Q: What does the starting design look like against YuzD, a putative disulfide oxidoreductase from Bacillus subtilis?

The target sequence is: MMKPVMLSVYGAENVCASCVNMPTAKDTYEWLEAALKRKYPNQPFEMQYIDIHEPPDNEHAKELAEKIRNDEYFYPLVLVEDKIVGEGNPKLKDVYEEMEKHGYTENR

The starting antibody Fv is: VH: QVQLVQSGAEVKKPGASVKVSCKAFGYDFLDYFLHWVRQAPGQGLEWVGWINPITDKKNYAQKFQGRVTMTRDTSISTAYMELSRLRSDDTAVYYCARTESSGFSFDIWGQGTMVTVSS VL: DIQMTQSPSSVSASVGDRVTIACRASESIRIYLNWYQQRPGKAPQLLIYAVDRLDSGVPSRFSGSGSGTDFTLTINSLQPEDFATYYCQQGHSGPVTFGGGTKLEIK

Predicted starting complex, target first:
Amino acid sequence: MMKPVMLSVYGAENVCASCVNMPTAKDTYEWLEAALKRKYPNQPFEMQYIDIHEPPDNEHAKELAEKIRNDEYFYPLVLVEDKIVGEGNPKLKDVYEEMEKHGYTENR
Amino acid sequence: QVQLVQSGAEVKKPGASVKVSCKAFGYDFLDYFLHWVRQAPGQGLEWVGWINPITDKKNYAQKFQGRVTMTRDTSISTAYMELSRLRSDDTAVYYCARTESSGFSFDIWGQGTMVTVSS
Amino acid sequence: DIQMTQSPSSVSASVGDRVTIACRASESIRIYLNWYQQRPGKAPQLLIYAVDRLDSGVPSRFSGSGSGTDFTLTINSLQPEDFATYYCQQGHSGPVTFGGGTKLEIK
């Protein structure tokens, strides 16, 4: 039995009220969740959203959040476990490939 | 190989509606957000809105709220944009475009659909 | 909305010249700046994303630079096929906005 994979989406809330029309990091989170549930309907996974201005108290998340704030990565940043699989809206092919390395199987 | 193919040109009278289609080829339609962008003759580019084809979530530029509806039919990999209560200043080429990764770069565009609104 | 201002609005140049097009954002867009080429009667085509990353198949004579609010597109050794209109576009904050365009005419 494989342990559920953790997917992480690093982003920031859009603070401009007049600028609410862009897909947000949470829109990316929802899109990714829907795509993975469609692809792997009977194989649970976990997801978390990490605000780059208030990262959880662990060194890896703090380091990545700082790098995003310093323009070393584009946001939203998407990880499968500890591996970066995308900046912004990732290519789902790349996400699927990494999930399958963790034992996920399409439509099973 | 990867392409977006749009429906043909339309001529409409003020007050009418138009529905433009955009069919995806060569990639999984559900894997990308789809945007609509228009260009009035001799003018620059204006963003209309986006649709997430997997969740059906949509977002429209404020200017078009109440007049635009974006839909999709996932069974035929096709998105639609309908614009109602047309005015002469809606005359433009309407493009669909998909989003490349970060920063919402539009890596694939449809060929455009000319919509002419005249008396 | 973030205003994107391009300059110049048009430029004429000769084959082999170096051309620079400027784009300014009304507020910081960090690195979320893209460039498009639009030939007459055609859809725009992505040229550069994330300020300085060339899209696949784009000739190396194209380059981008800048950050924050001030950005440039540079075409080294101008070729006849580069006659087109160029647009910058920000993808940092909604609504997505484009520059007014720069028409490049080849002498």

A: Its heavy chain makes most of the contacts. With each chain numbered sequentially, heavy-chain F33, W47, W50, N59, Y60 and F104 gather around target V20 to P23. Heavy-chain L30, I54 and K57 meet the target's helical stretch from D27 to R38, while the light chain lies against target F74. All structures and binding changes here come from computation, not experiment.

Q: What does heavy-chain D31E, in CDR-H1, do?

A: Predicted affinity increases, and this design becomes the template, the best so far and the base for further mutations. The aspartate rests against target L92. Glutamate keeps that contact, reaches target Y96 to pack and hydrogen-bond, and adds a backbone hydrogen bond to target W31. Its extra methylene probably helps it fit this largely nonpolar patch.

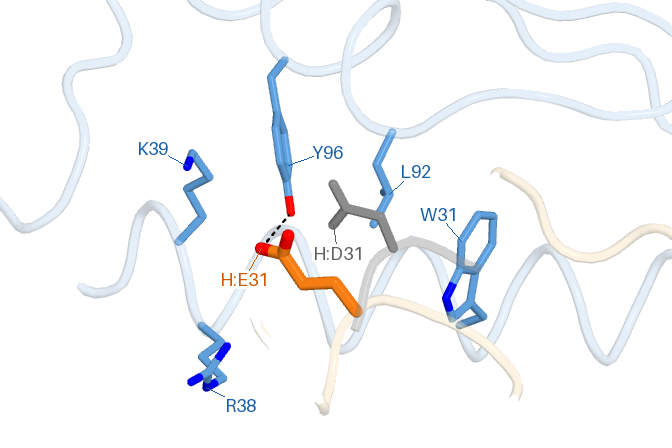
Heavy-chain D31E, with the old side chain gray, the new one orange, and target residues including W31, L92 and Y96 blue. The close-ups each come from a single predicted structure, whose polar contacts are dashed; the text counts only contacts that most of the models share.

Q: What about heavy-chain K57H in CDR-H2 with light-chain S93Q in CDR-L3?

A: The pair is predicted to bind more weakly, so the template stands. Histidine, usually neutral, replaces the lysine's salt bridge to target D27 with a hydrogen bond. Glutamine touches target C19 where serine touches S18, and heavy-chain E31 loses its hydrogen bonds. The missing charge pair may matter, but this step cannot separate the mutations.

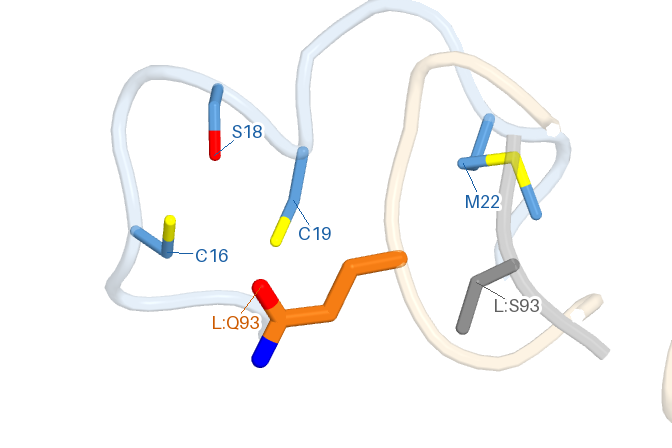
Light-chain S93Q beside target C16, S18, C19 and M22.

Q: And light-chain S93W alone?

A: Predicted affinity decreases, and serine stays. Tryptophan gives up target S18 for C16 and C19, while heavy-chain CDR-H3 loses packing against target N89 and W31. A bulky ring here seems to unsettle other parts of the interface.

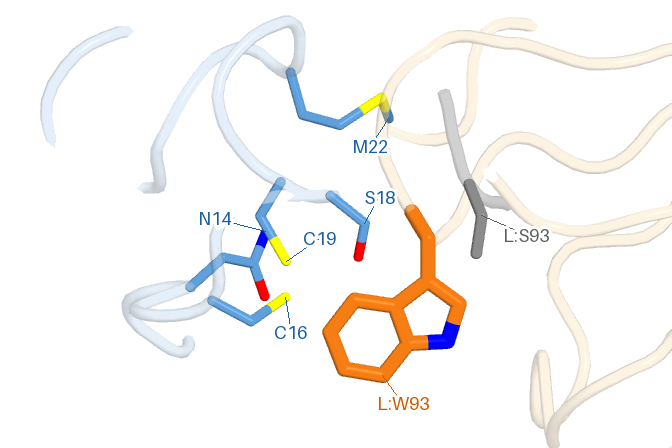
Light-chain S93W near target C16, S18 and C19.

Q: How does heavy-chain S101M, in CDR-H3, fare?

A: Predicted binding is about the same, and the mutation is not kept. Serine hydrogen-bonds to the backbone of target N89 and P90. Methionine instead lies among target T28, W31, L32, V78, P90 and L92, while heavy-chain S102 loses its contact with target W31. The hydrophobic gain may just offset these losses.

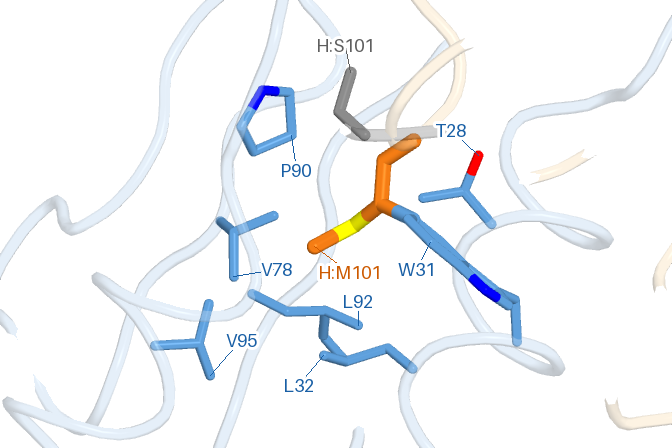
Heavy-chain S101M among target T28, W31, L32, V78, P90 and L92.

Q: What happens with heavy-chain N59Y, in CDR-H2?

A: Predicted affinity hardly moves, leaving the template as it is. Asparagine hydrogen-bonds to target N21 and the backbone of V20. Tyrosine spreads over target N21 to P23 and bonds to D27, but heavy-chain W47 and W50 lose interactions with target N21. This looks like an even exchange.

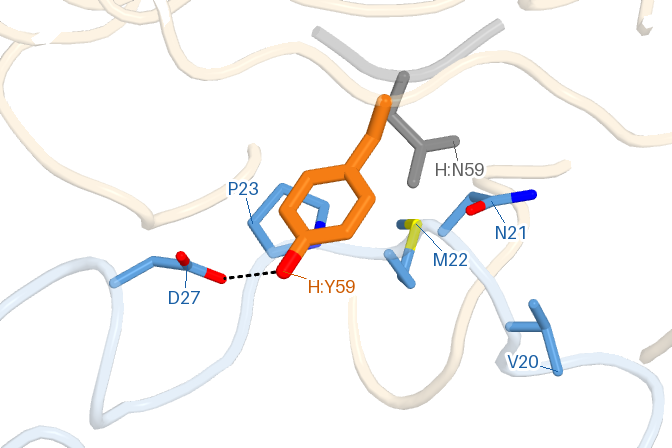
Heavy-chain N59Y with target V20 to P23 and D27.

Q: What comes of heavy-chain N52I in CDR-H2 together with heavy-chain S102K in CDR-H3?

A: This design is predicted to bind more tightly, and both mutations enter the template. Asparagine only grazes target W31, whereas isoleucine sits against it, a natural match for an aromatic ring. At position 102, serine's contacts with target T28 and W31 give way to lysine lying against target E87. Opposite charges may help there, though no salt bridge appears. Either mutation, or both, could account for the gain.

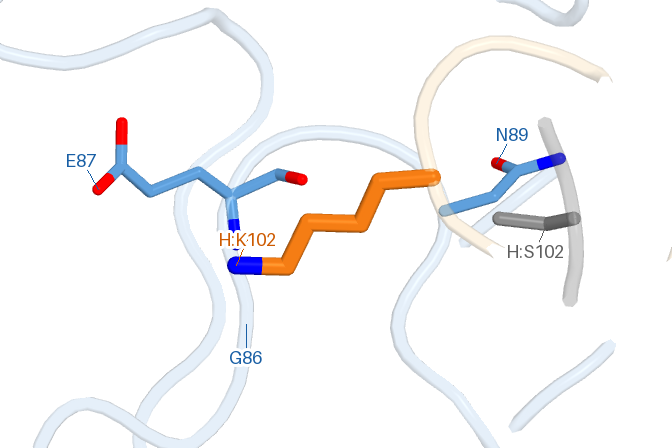
Heavy-chain S102K near target G86, E87 and N89, with the old binder laid onto the new pose.

Q: What does heavy-chain E31I do?

A: It leaves predicted affinity essentially unchanged, so glutamate remains. Isoleucine loses target Y96 but keeps L92, touches A35 and makes a backbone hydrogen bond to W31. Neither the charge nor the bond to target Y96 therefore seems essential. Glutamate and isoleucine both offer more nonpolar surface than aspartate, which may be what counts.

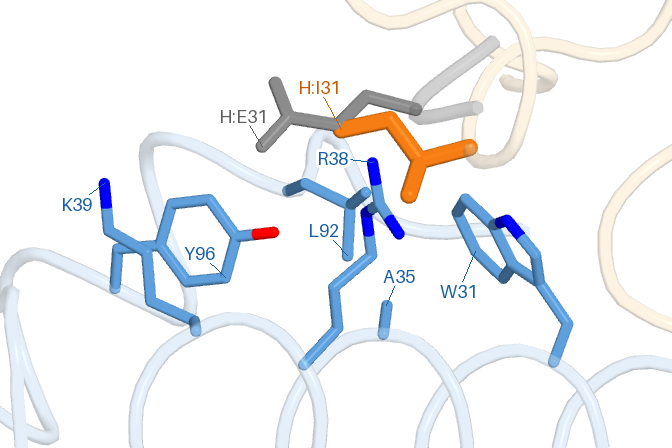
Heavy-chain E31I beside target W31, A35, L92 and Y96.

Q: And heavy-chain F104Y, in CDR-H3?

A: The design is predicted to bind about as well as the template, which keeps phenylalanine. Both rings cover target M22 and P23. Tyrosine also reaches target N89, but the light chain lets go of target S18. The hydroxyl appears tolerated without a net benefit.

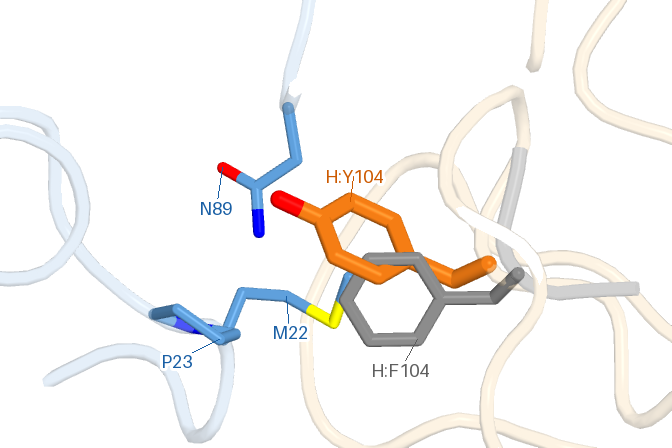
Heavy-chain F104Y with target M22, P23 and N89.

Q: What does heavy-chain S101M do on the current template?

A: Here predicted affinity increases, and methionine is carried forward. In this template the serine only brushes target K91, so there is little to lose. Methionine nestles against target P23, T28, W31 and N89, and neighbouring heavy-chain K102 gains a hydrogen bond to the backbone of target N89. The earlier template lacks heavy-chain N52I and S102K, so that pair apparently changes what methionine can contribute.

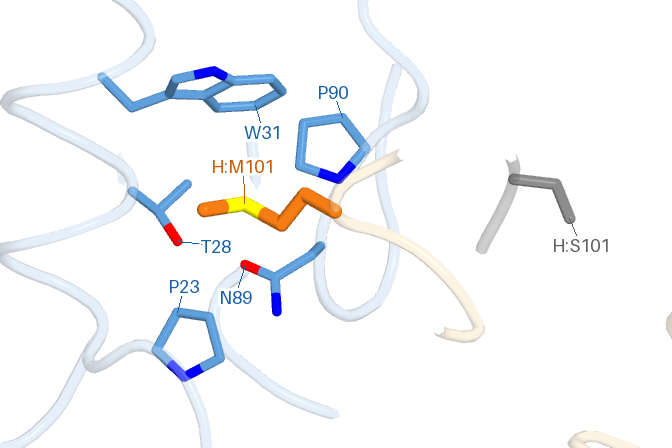
Heavy-chain S101M among target P23, T28, W31 and N89, with the old binder laid onto the new pose.

Q: How about heavy-chain K102L with heavy-chain F104L?

A: Weaker binding is predicted, and neither is kept. Lysine hydrogen-bonds to the backbone of target E87 and N89, while leucine merely skims them. At position 104, leucine holds target M22 but misses P23. Heavy-chain M101 also loses target P23 and T28. Lost polar bonds and thinner packing are both plausible causes.

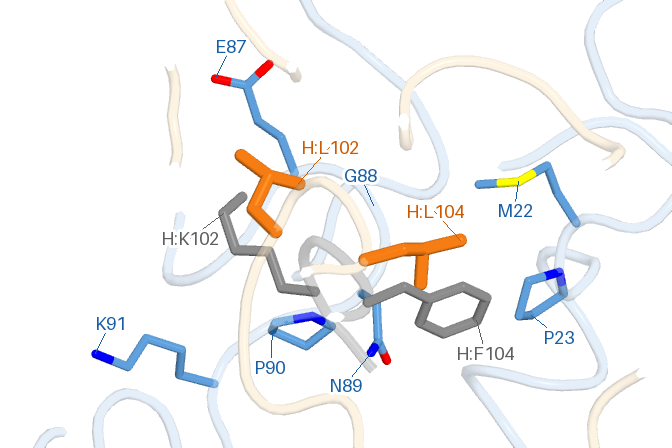
Heavy-chain K102L and F104L near target M22, P23, E87 and N89.

Q: What about heavy-chain D28Y in CDR-H1 with light-chain H92L in CDR-L3?

A: Predicted affinity decreases sharply, and the template is unchanged. Aspartate forms a salt bridge with target R38, whereas tyrosine finds no stable partner. Heavy-chain L30 also leaves target R38, although heavy-chain E31 picks up a salt bridge to it. Light-chain position 92 makes only glancing contact either way. Disruption around target R38 may contribute, but the contacts do not fully explain so large a drop or say which mutation causes it.

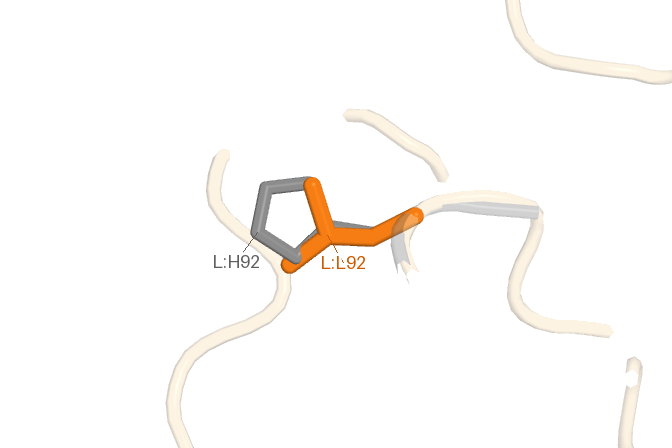
Light-chain H92L, with the old binder laid onto the new pose and no target residue close enough to draw.

Q: What follows from heavy-chain W50H, in CDR-H2, plus heavy-chain K102D?

A: The combination is predicted to bind more weakly and is set aside. Histidine still touches target P23 but lacks tryptophan's hydrogen bond to the backbone of N21. Aspartate trades lysine's bonds to the target backbone for a salt bridge with target K91. That new charge pair is apparently not enough to cover the combined losses.

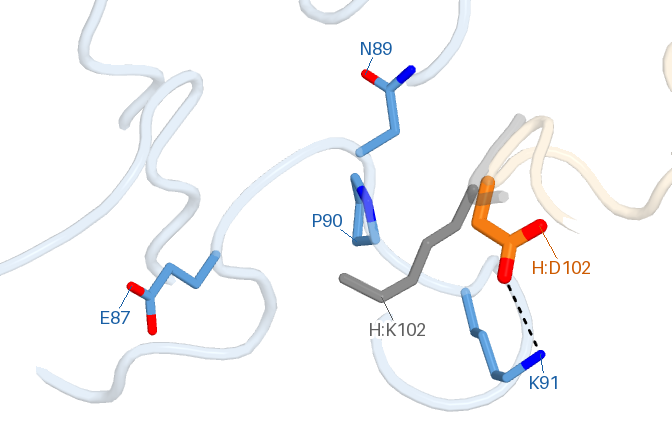
Heavy-chain K102D beside target E87, N89, P90 and K91.

Q: And heavy-chain I54F with heavy-chain N59F, both in CDR-H2?

A: Predicted affinity decreases, so neither joins the template. At position 54, phenylalanine adds target W31 and R38 to isoleucine's contacts with A34 and A35. At 59, it still touches target N21 but cannot make asparagine's hydrogen bonds. The binder shifts, and heavy-chain D28 and L30 lose target R38. Since tyrosine is tolerated at 59, crowding at 54 is a reasonable suspect, though no step isolates it.

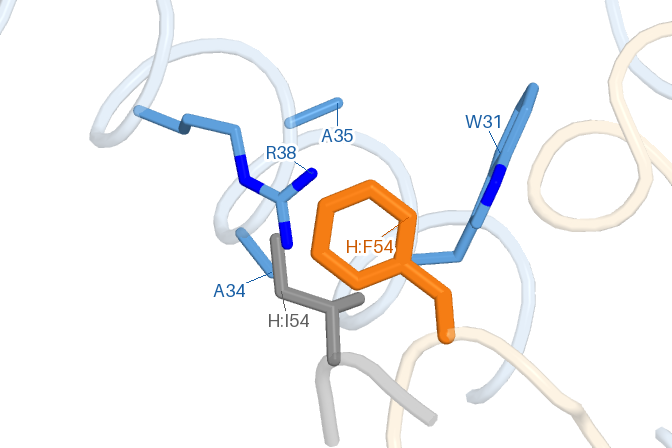
Heavy-chain I54F with target W31, A34, A35 and R38.

Q: What does light-chain S93A do?

A: There is no appreciable change in predicted affinity, and the template keeps serine. Alanine rests against target S18 just as serine does. Glutamine and tryptophan both lose that contact, so small size seems to matter more here than the hydroxyl.

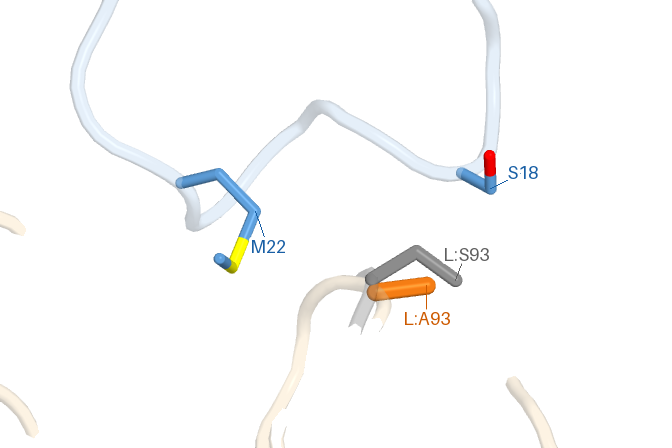
Light-chain S93A near target S18 and M22.

Q: Which design is best overall?

A: The one carrying heavy-chain D31E, N52I, S101M and S102K. It is predicted to bind far more tightly than the starting design, and its interface is modelled with confidence.

Its sequence is: VH: QVQLVQSGAEVKKPGASVKVSCKAFGYDFLEYFLHWVRQAPGQGLEWVGWIIPITDKKNYAQKFQGRVTMTRDTSISTAYMELSRLRSDDTAVYYCARTEMKGFSFDIWGQGTMVTVSS VL: DIQMTQSPSSVSASVGDRVTIACRASESIRIYLNWYQQRPGKAPQLLIYAVDRLDSGVPSRFSGSGSGTDFTLTINSLQPEDFATYYCQQGHSGPVTFGGGTKLEIK

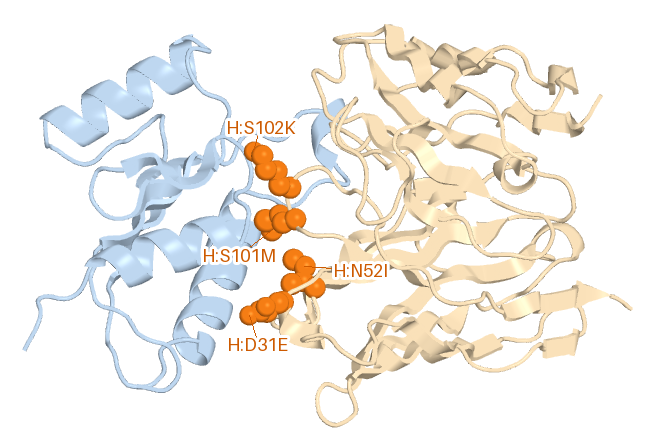
The whole final complex, with the target pale blue, the binder pale orange and the side chains that differ from the start as orange spheres.

Q: What does this target want from a binder?

A: The predictions favor a heavy chain that encloses target V20 to P23, with aromatic rings at positions 33, 47, 50 and 104 and a hydrogen-bonding side chain at 59. Along the target helix, they favor complementary charges, heavy-chain D28 for target R38 and heavy-chain K57 for target D27 and E30, with the moderately sized heavy-chain I54 against target A34 and A35.

Heavy-chain position 31 accepts glutamate or isoleucine beside target L92. Heavy-chain M101 is favored against target P23 and W31 once heavy-chain I52 and K102 are present, with that lysine bonding to the target backbone at E87 and N89. Light-chain position 93 does best small.

The predictions disfavor bulk at that light-chain position. More tentatively, because the evidence comes from paired mutations, they also disfavor giving up the helix salt bridges, replacing heavy-chain W50 or K102, shrinking heavy-chain F104 or enlarging heavy-chain I54.